The surface this binder covered was a patch of beta strands and neighbouring loops on a Clan AA aspartic protease from Archaeoglobales. A tyrosine and two phenylalanines lay across its middle, with serines and exposed backbone along one edge and charged side chains along another.

Target sequence: MKFFPLVEFPCLGIKVENAFTGKRYPESGEVVAIIDTGYEGFLMLPEDIFTQLEFSKLSMSERTLLMPDGRILKTKGTYGFVIVNDYRVDGFIETSEIGEVILGLEFLSNFRITFDFCLKRLEIDTC

Starting design, a 71-residue minibinder: NPRISPGVRAFLRAERATLRAQHDDYNARMQRLKDDPDGDPDEAAFLNRIADATIRAFVAVVRELRDHPEQ

Predicted starting complex, target first:
Amino acid sequence: MKFFPLVEFPCLGIKVENAFTGKRYPESGEVVAIIDTGYEGFLMLPEDIFTQLEFSKLSMSERTLLMPDGRILKTKGTYGFVIVNDYRVDGFIETSEIGEVILGLEFLSNFRITFDFCLKRLEIDTC
Amino acid sequence: NPRISPGVRAFLRAERATLRAQHDDYNARMQRLKDDPDGDPDEAAFLNRIADATIRAFVAVVRELRDHPEQ
């Protein structure tokens, strides 16, 4: 069971890892990821981070996502790791024109997660 | 967490190496077909699906090795 601060919107400090090369982003510390329950996928990355991690050198698959405004978003991605504190979970890591670091429902489904806006904290536990 | 025996761990390390080599082969063959103007797009799509499945297997093996350390 781990606790994280909950400010104006749900977010987590994460690291991302390419399982093939062992390359991680960021090399030190964490990057802030937005938790978005409207995003079906696992992790969305800006293209520059996706390329820096060398995911673009692996075989990739395409997905089609329906955005809340009704637009169709096409993505490309492959499989890798997200690291939250001591938790490591694998899933489909994809990139698009959005340019944000976003964690979706596929990521959240690995955890029992509690949003406590009264205490301003996020509780994450494994199932 | 179930423990992994030393024999199972050695097998998983060997499988990791095999899956890496398989992915690199399938991906390279797929790229050559995509770069070939006469390349069969159905064969390239098939190789891409195999390479994707290989990545998924590789990541799962890496996860098993990391989730069940020796100590």

Every structure here was computed, and every binding outcome is a prediction from a modelled interface, not a measurement.

The binder met the target with two helices. On the first, R20, H23 and N27 hydrogen-bonded to the target's backbone. The second laid I55, F58, V59 and V62 against the aromatic patch, with N48 and D52 at the serine edge and R63 and R66 at the charged one. Each mutant was made from the best design so far, the working design, and compared with it.

Once A51L and V62W were made together, binding was expected to fall far below that of the starting design. Both sat on the second helix, where A51 had only grazed the target's S59 and V62 had rested against the target's F81. The mutant could not be placed reliably on the target. Larger side chains may have crowded the interface, but the blame could not be divided between them.

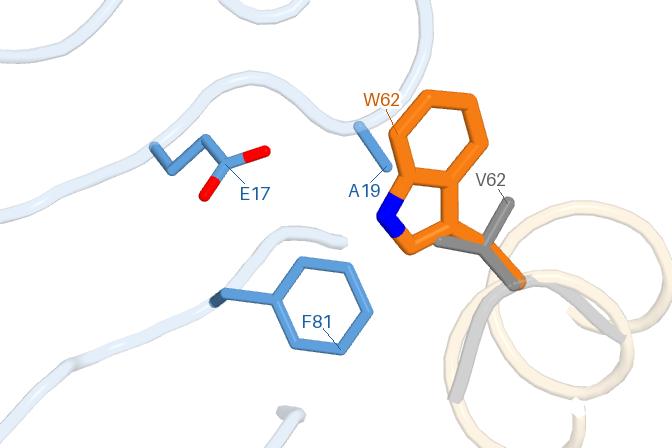
V62W laid onto the earlier design's pose, with the old side chain in gray, the new one in orange and the target's E17, A19 and F81 in blue. These views use one predicted model apiece and draw its polar contacts as dashes; a bond that most other predictions lack is treated as absent in the text.

One would expect the next mutant, F58L, to bind far more weakly than the working design. The binder's F58 had lain against A19 and F20 in a target loop, and with leucine there, no dependable binding arrangement emerged. Leucine is hydrophobic too, so the position probably needed the size or flat shape of the ring.

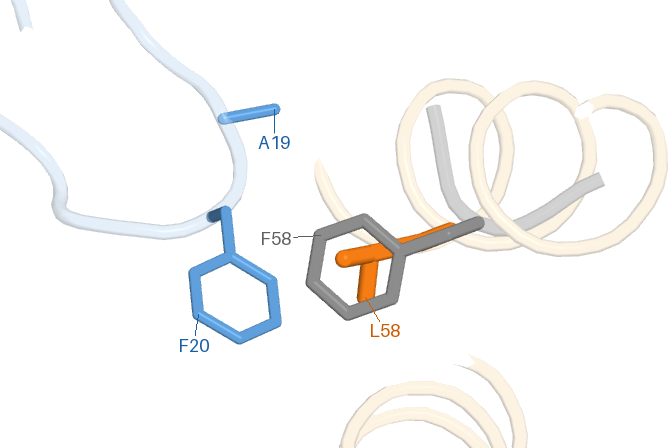
F58L beside the target's A19 and F20.

A51S with R63D came out as a large predicted loss in affinity. The binder's R63 had leaned on the target's F81 and formed a salt bridge with its D90, whereas A51 had hardly engaged. The mutant's placement was too uncertain to read contacts from. An aspartate facing the target's D90 could turn attraction into repulsion, although the serine may also have contributed.

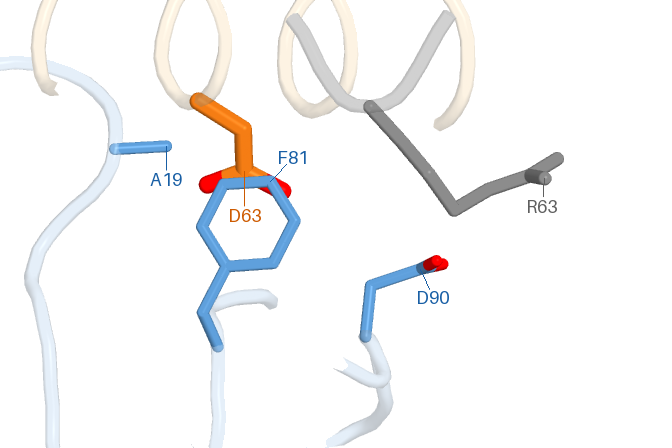
R63D laid onto the earlier design's pose, near the target's A19, F81 and D90.

In terms of predicted binding, D52L made the binder superior to the working design. On the second helix, D52 had hydrogen-bonded to the target's S61. Leucine gave up that bond and settled along the target's S59, M60 and S61. The target's S59 also gained hydrogen bonds from the binder's H23 and N27 while losing one from N48. Despite its serines, this stretch apparently suited a nonpolar side chain, perhaps because burying a charge is costly. D52L was carried forward.

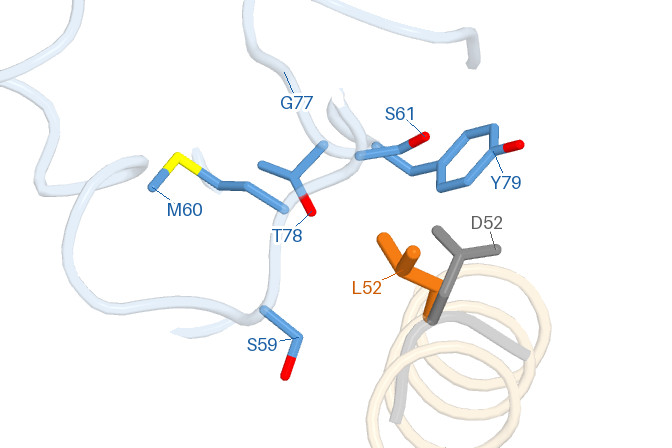
D52L among the target's S59, M60, S61, G77, T78 and Y79.

P37G yielded a binder predicted to grip about as firmly as the working design. Neither proline nor glycine kept up any contact with the target from this binder loop, which may be why the extra flexibility mattered little. The binder's L52 picked up a contact with the target's T78, but the mutation was not kept.

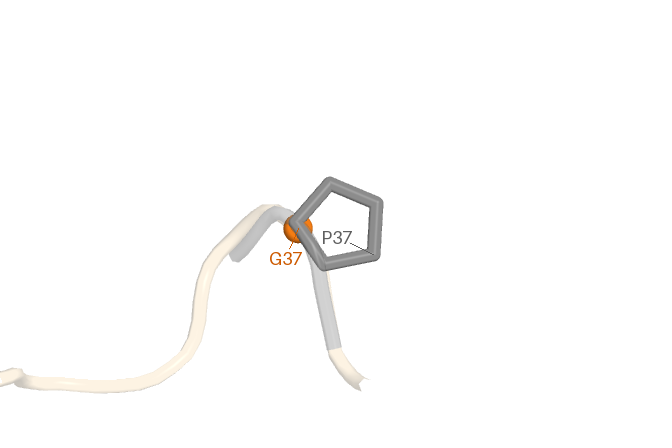
P37G in the binder's loop, with no target residue near enough to draw.

With L52W in place, binding was expected to decrease sharply. Tryptophan kept leucine's contacts with the target's M60 and S61, left S59, and reached T78, Y79 and F92. The hydrogen bonds that the binder's H23 and N27 had gained with the target's S59 disappeared, and N48 bonded there instead. The bulky ring touched more of the target, but seemingly at the price of disturbing its neighbours' fit.

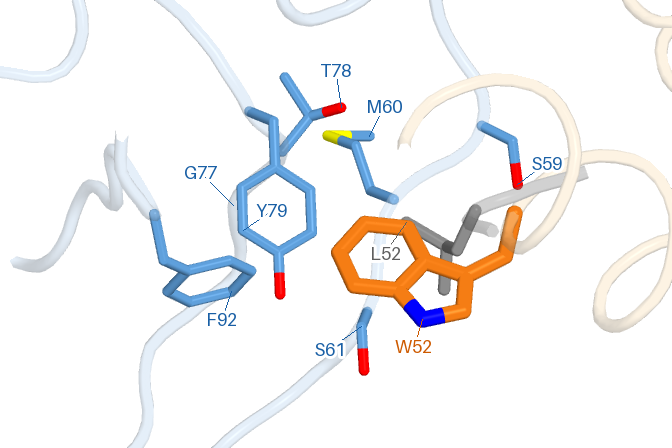
L52W with the target's S59, M60, S61, T78, Y79 and F92.

One would expect R66Q to bind about as tightly as the working design. Near the end of the second helix, R66 had formed a salt bridge with the target's E17 while sitting close to its positively charged R24 and R88. Glutamine lost the bridge, stayed against R88 and hydrogen-bonded to it. The lost attraction plausibly balanced the new bond and the relief from repulsion, and the working design kept its arginine.

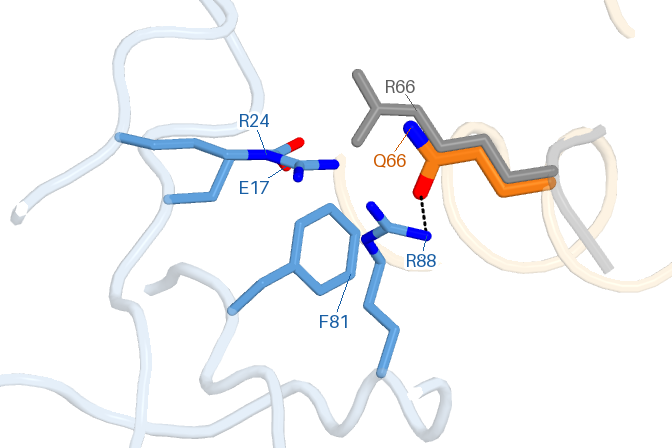
R66Q near the target's E17, R24, F81 and R88.

Pairing L52D with R63Y gave a large loss in computed affinity. L52 had covered the target's S59 to S61, and R63 had touched its F81, bonded to the backbone of R88 and paired with D90. No trustworthy complex was found for the mutant. Because the starting design had formed an interface with D52, that failure pointed toward R63Y, on top of the likely cost of giving up leucine.

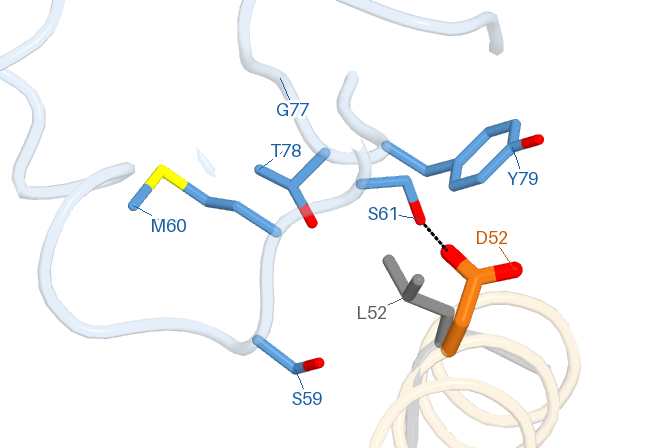
L52D among the target's S59, M60, S61, G77, T78 and Y79.

For binding the target, I55M with V62S was predicted to be far inferior to the working design. Methionine kept isoleucine's contacts with the target's F20 and Y79 but traded S59 for L58, and serine still touched the target's F81, as valine had. The binder's N27 lost its hydrogen bond to the target's S59. These modest shifts did not fully explain so large a drop. A more flexible chain at 55 or a polar group against an aromatic ring could each have hurt.

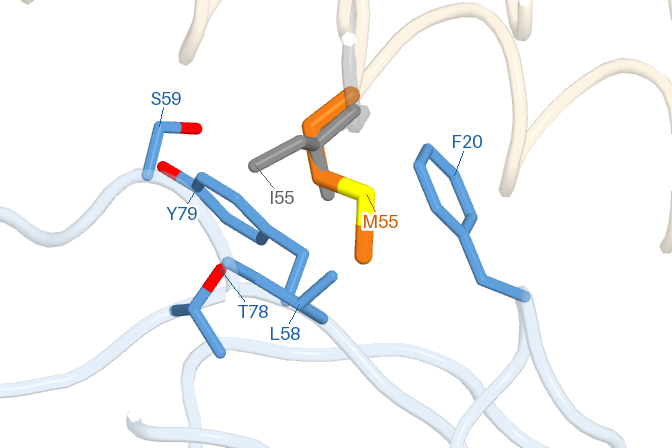
I55M with the target's F20, L58, S59, T78 and Y79.

N48P produced a binder with a weaker modelled grip. The binder's N48 had hydrogen-bonded to the backbone of the target's M60, and proline made no lasting contact at all. Proline also lacks the backbone hydrogen that helps hold a helix together, so it may have unsettled the second helix as well.

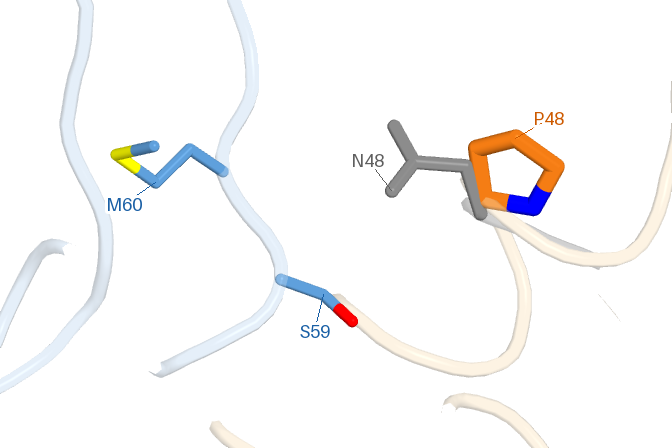
N48P beside the target's S59 and M60.

Once L52V and V59G were combined, binding was expected to stay roughly level. Valine at 52 held on to the target's S59 and M60 and touched Y79 in place of S61. The binder's V59 had met the target's Y79, F81 and D90, whereas glycine only brushed A19 and F81, and the binder's I55 slipped off the target's F20. The contacts did not explain why this cost so little. One mutation may have offset the other, and neither was kept.

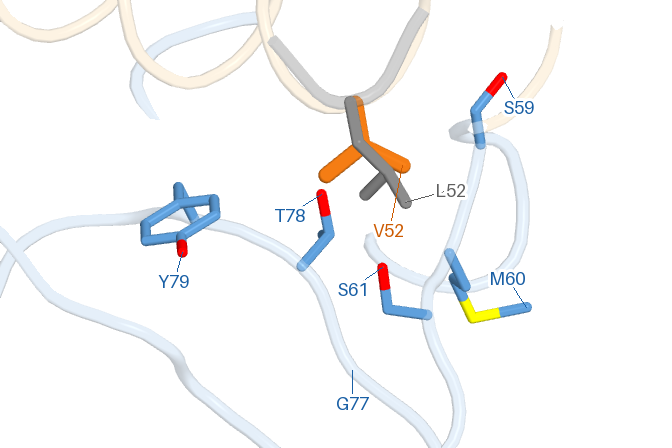
L52V among the target's S59, M60, S61, G77, T78 and Y79.

One would expect the mutant carrying H23F and F58N to bind much more weakly. On the first helix, H23 had nestled against the target's F20 and L58 and hydrogen-bonded to S59, while the binder's F58 had covered the target's A19 and F20. The mutant found no convincing seat. A phenylalanine side chain cannot make histidine's hydrogen bonds, and asparagine is a small, polar substitute for a ring, so either could have been responsible.

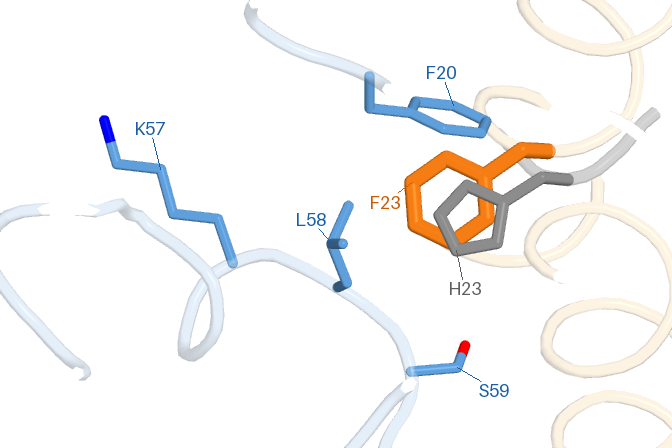
H23F near the target's F20, K57, L58 and S59.

F58A, on its own, brought a large predicted loss in affinity. Alanine still touched the target's F20 but no longer reached A19, and the binder's L52 lost contact with the target's S61. Together with F58L, this suggested that the target's loop needed a broad surface to lie against, which smaller side chains could not supply.

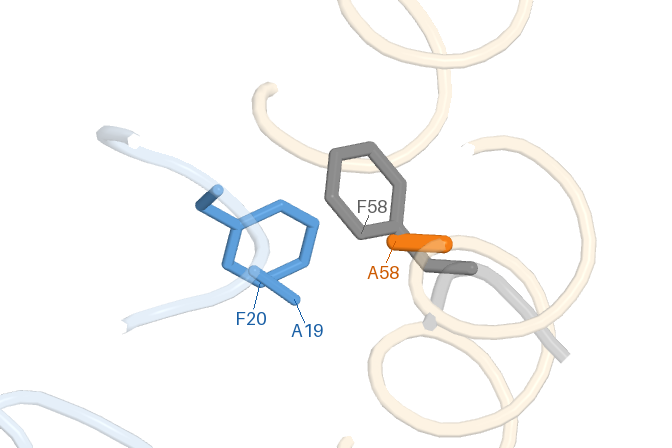
F58A beside the target's A19 and F20.

As far as modelled binding went, I55W with R56E left the binder much inferior to the working design. Both original residues had rested on the target's Y79, and I55 had also touched its F20 and S59. The mutant's position on the target remained unresolved. Tryptophan may have been too large for this central site, or the charge reversal at 56 may have been unwelcome.

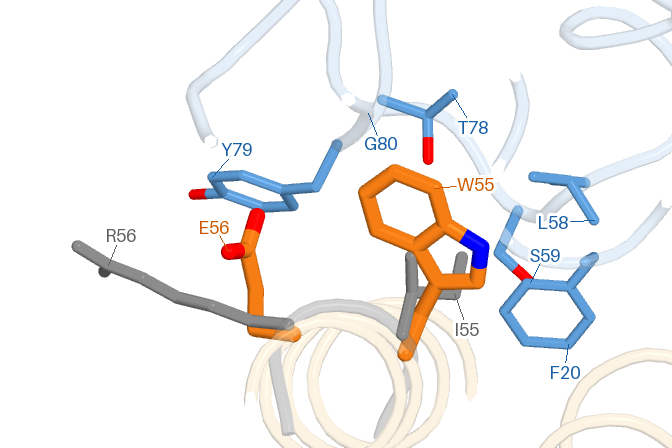
I55W and R56E laid onto the earlier design's pose, with the target's F20, L58, S59, T78, Y79 and G80.

I55Y yielded a binder predicted to hold the target less firmly. Like methionine, tyrosine touched the target's F20, L58 and Y79 and let go of S59, though it added a hydrogen bond to the backbone of F20. The binder's V59 gained contact with the target's A19, while H23 lost contact with the target's F20. The ring may have intruded on the histidine's space, at a cost the new bond did not repay.

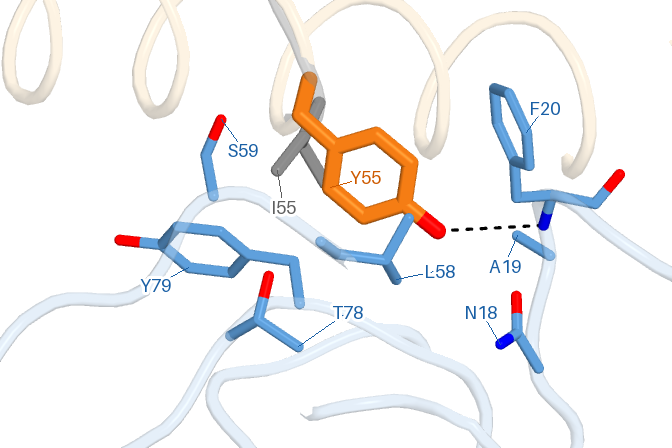
I55Y with the target's N18, A19, F20, L58, S59, T78 and Y79.

With N27Y, binding was expected to remain about the same. The binder's N27 had hydrogen-bonded to the target's K57 backbone and to S59. Tyrosine instead lay against the target's L58 and S59, and the binder's L52 gained a contact with the target's T78. Added surface contact seemingly made up for the lost bonds, and the working design stayed as it was.

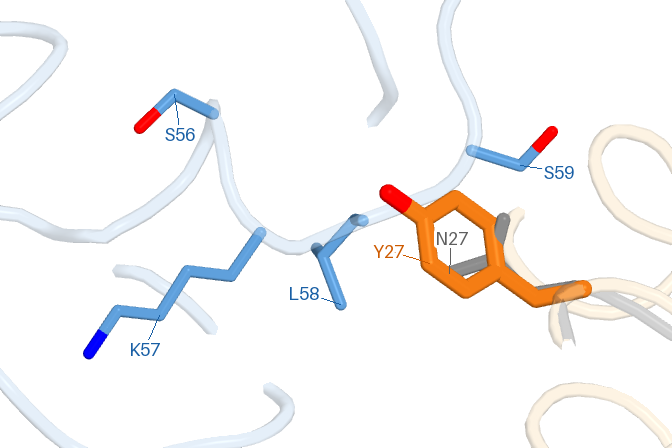
N27Y beside the target's S56, K57, L58 and S59.

One would expect N27Q with R66Y to bind more tightly than the working design. Glutamine kept the hydrogen bond to the target's K57 backbone and gave up the contacts with S59. Tyrosine lay against the target's R88, shedding both arginine's salt bridge to the target's E17 and its closeness to like charges. A neutral ring can sit well against an arginine, which may have helped, but neither mutation was tested alone. Both were kept.

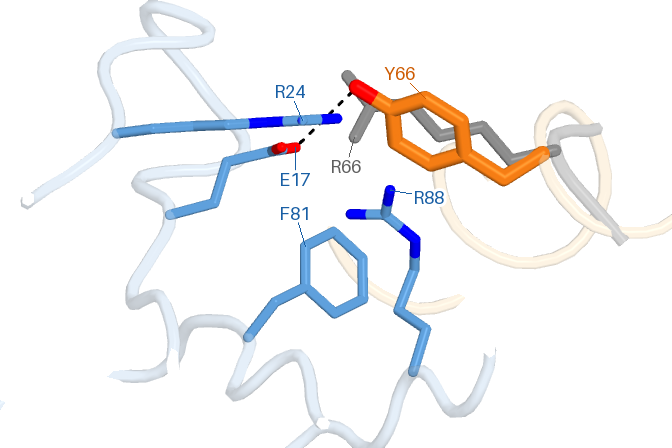
R66Y near the target's E17, R24, F81 and R88.

The best design overall therefore carried N27Q, D52L and R66Y. It was predicted to bind far better than the starting design, and its interface was modelled with confidence.

Final sequence: NPRISPGVRAFLRAERATLRAQHDDYQARMQRLKDDPDGDPDEAAFLNRIALATIRAFVAVVRELYDHPEQ

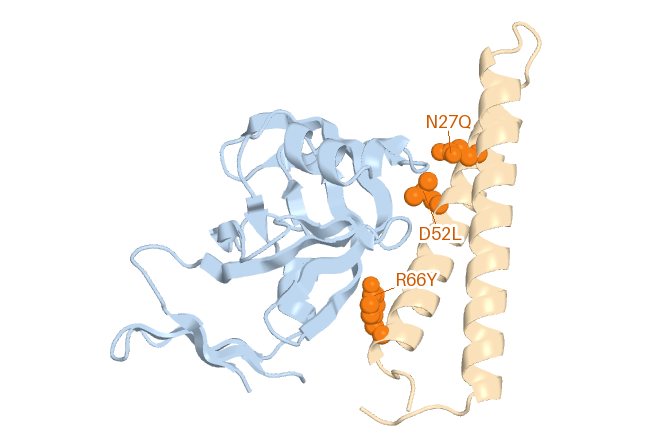
The whole final complex, with the target in pale blue, the binder in pale orange and the side chains changed by N27Q, D52L and R66Y as orange spheres.

The predictions favored a binder with a closely fitted hydrophobic face over the target's A19, F20, Y79 and F81. The clearest need was phenylalanine at binder position 58, where smaller side chains fared far worse. Isoleucine at 55 beat tyrosine, and valine remained the safest choice at 62, although its replacements came only in pairs. At 52, a medium-sized nonpolar side chain, leucine, suited the target's S59 to S61 stretch better than a charge or a bulky ring.

Around that core, the predictions favored keeping the binder's H23 and N48 as hydrogen-bonding partners for the target's S59 and M60, and R63 opposite the target's D90, though the evidence for H23 and R63 came from double mutants. Binder positions 27 and 66 were more forgiving, and did best with glutamine and tyrosine together. The changes to avoid were shrinking 58, putting large rings at 52 or 55, and placing proline in the helix at 48. On this surface, extra contacts or a new hydrogen bond did not by themselves mean tighter predicted binding.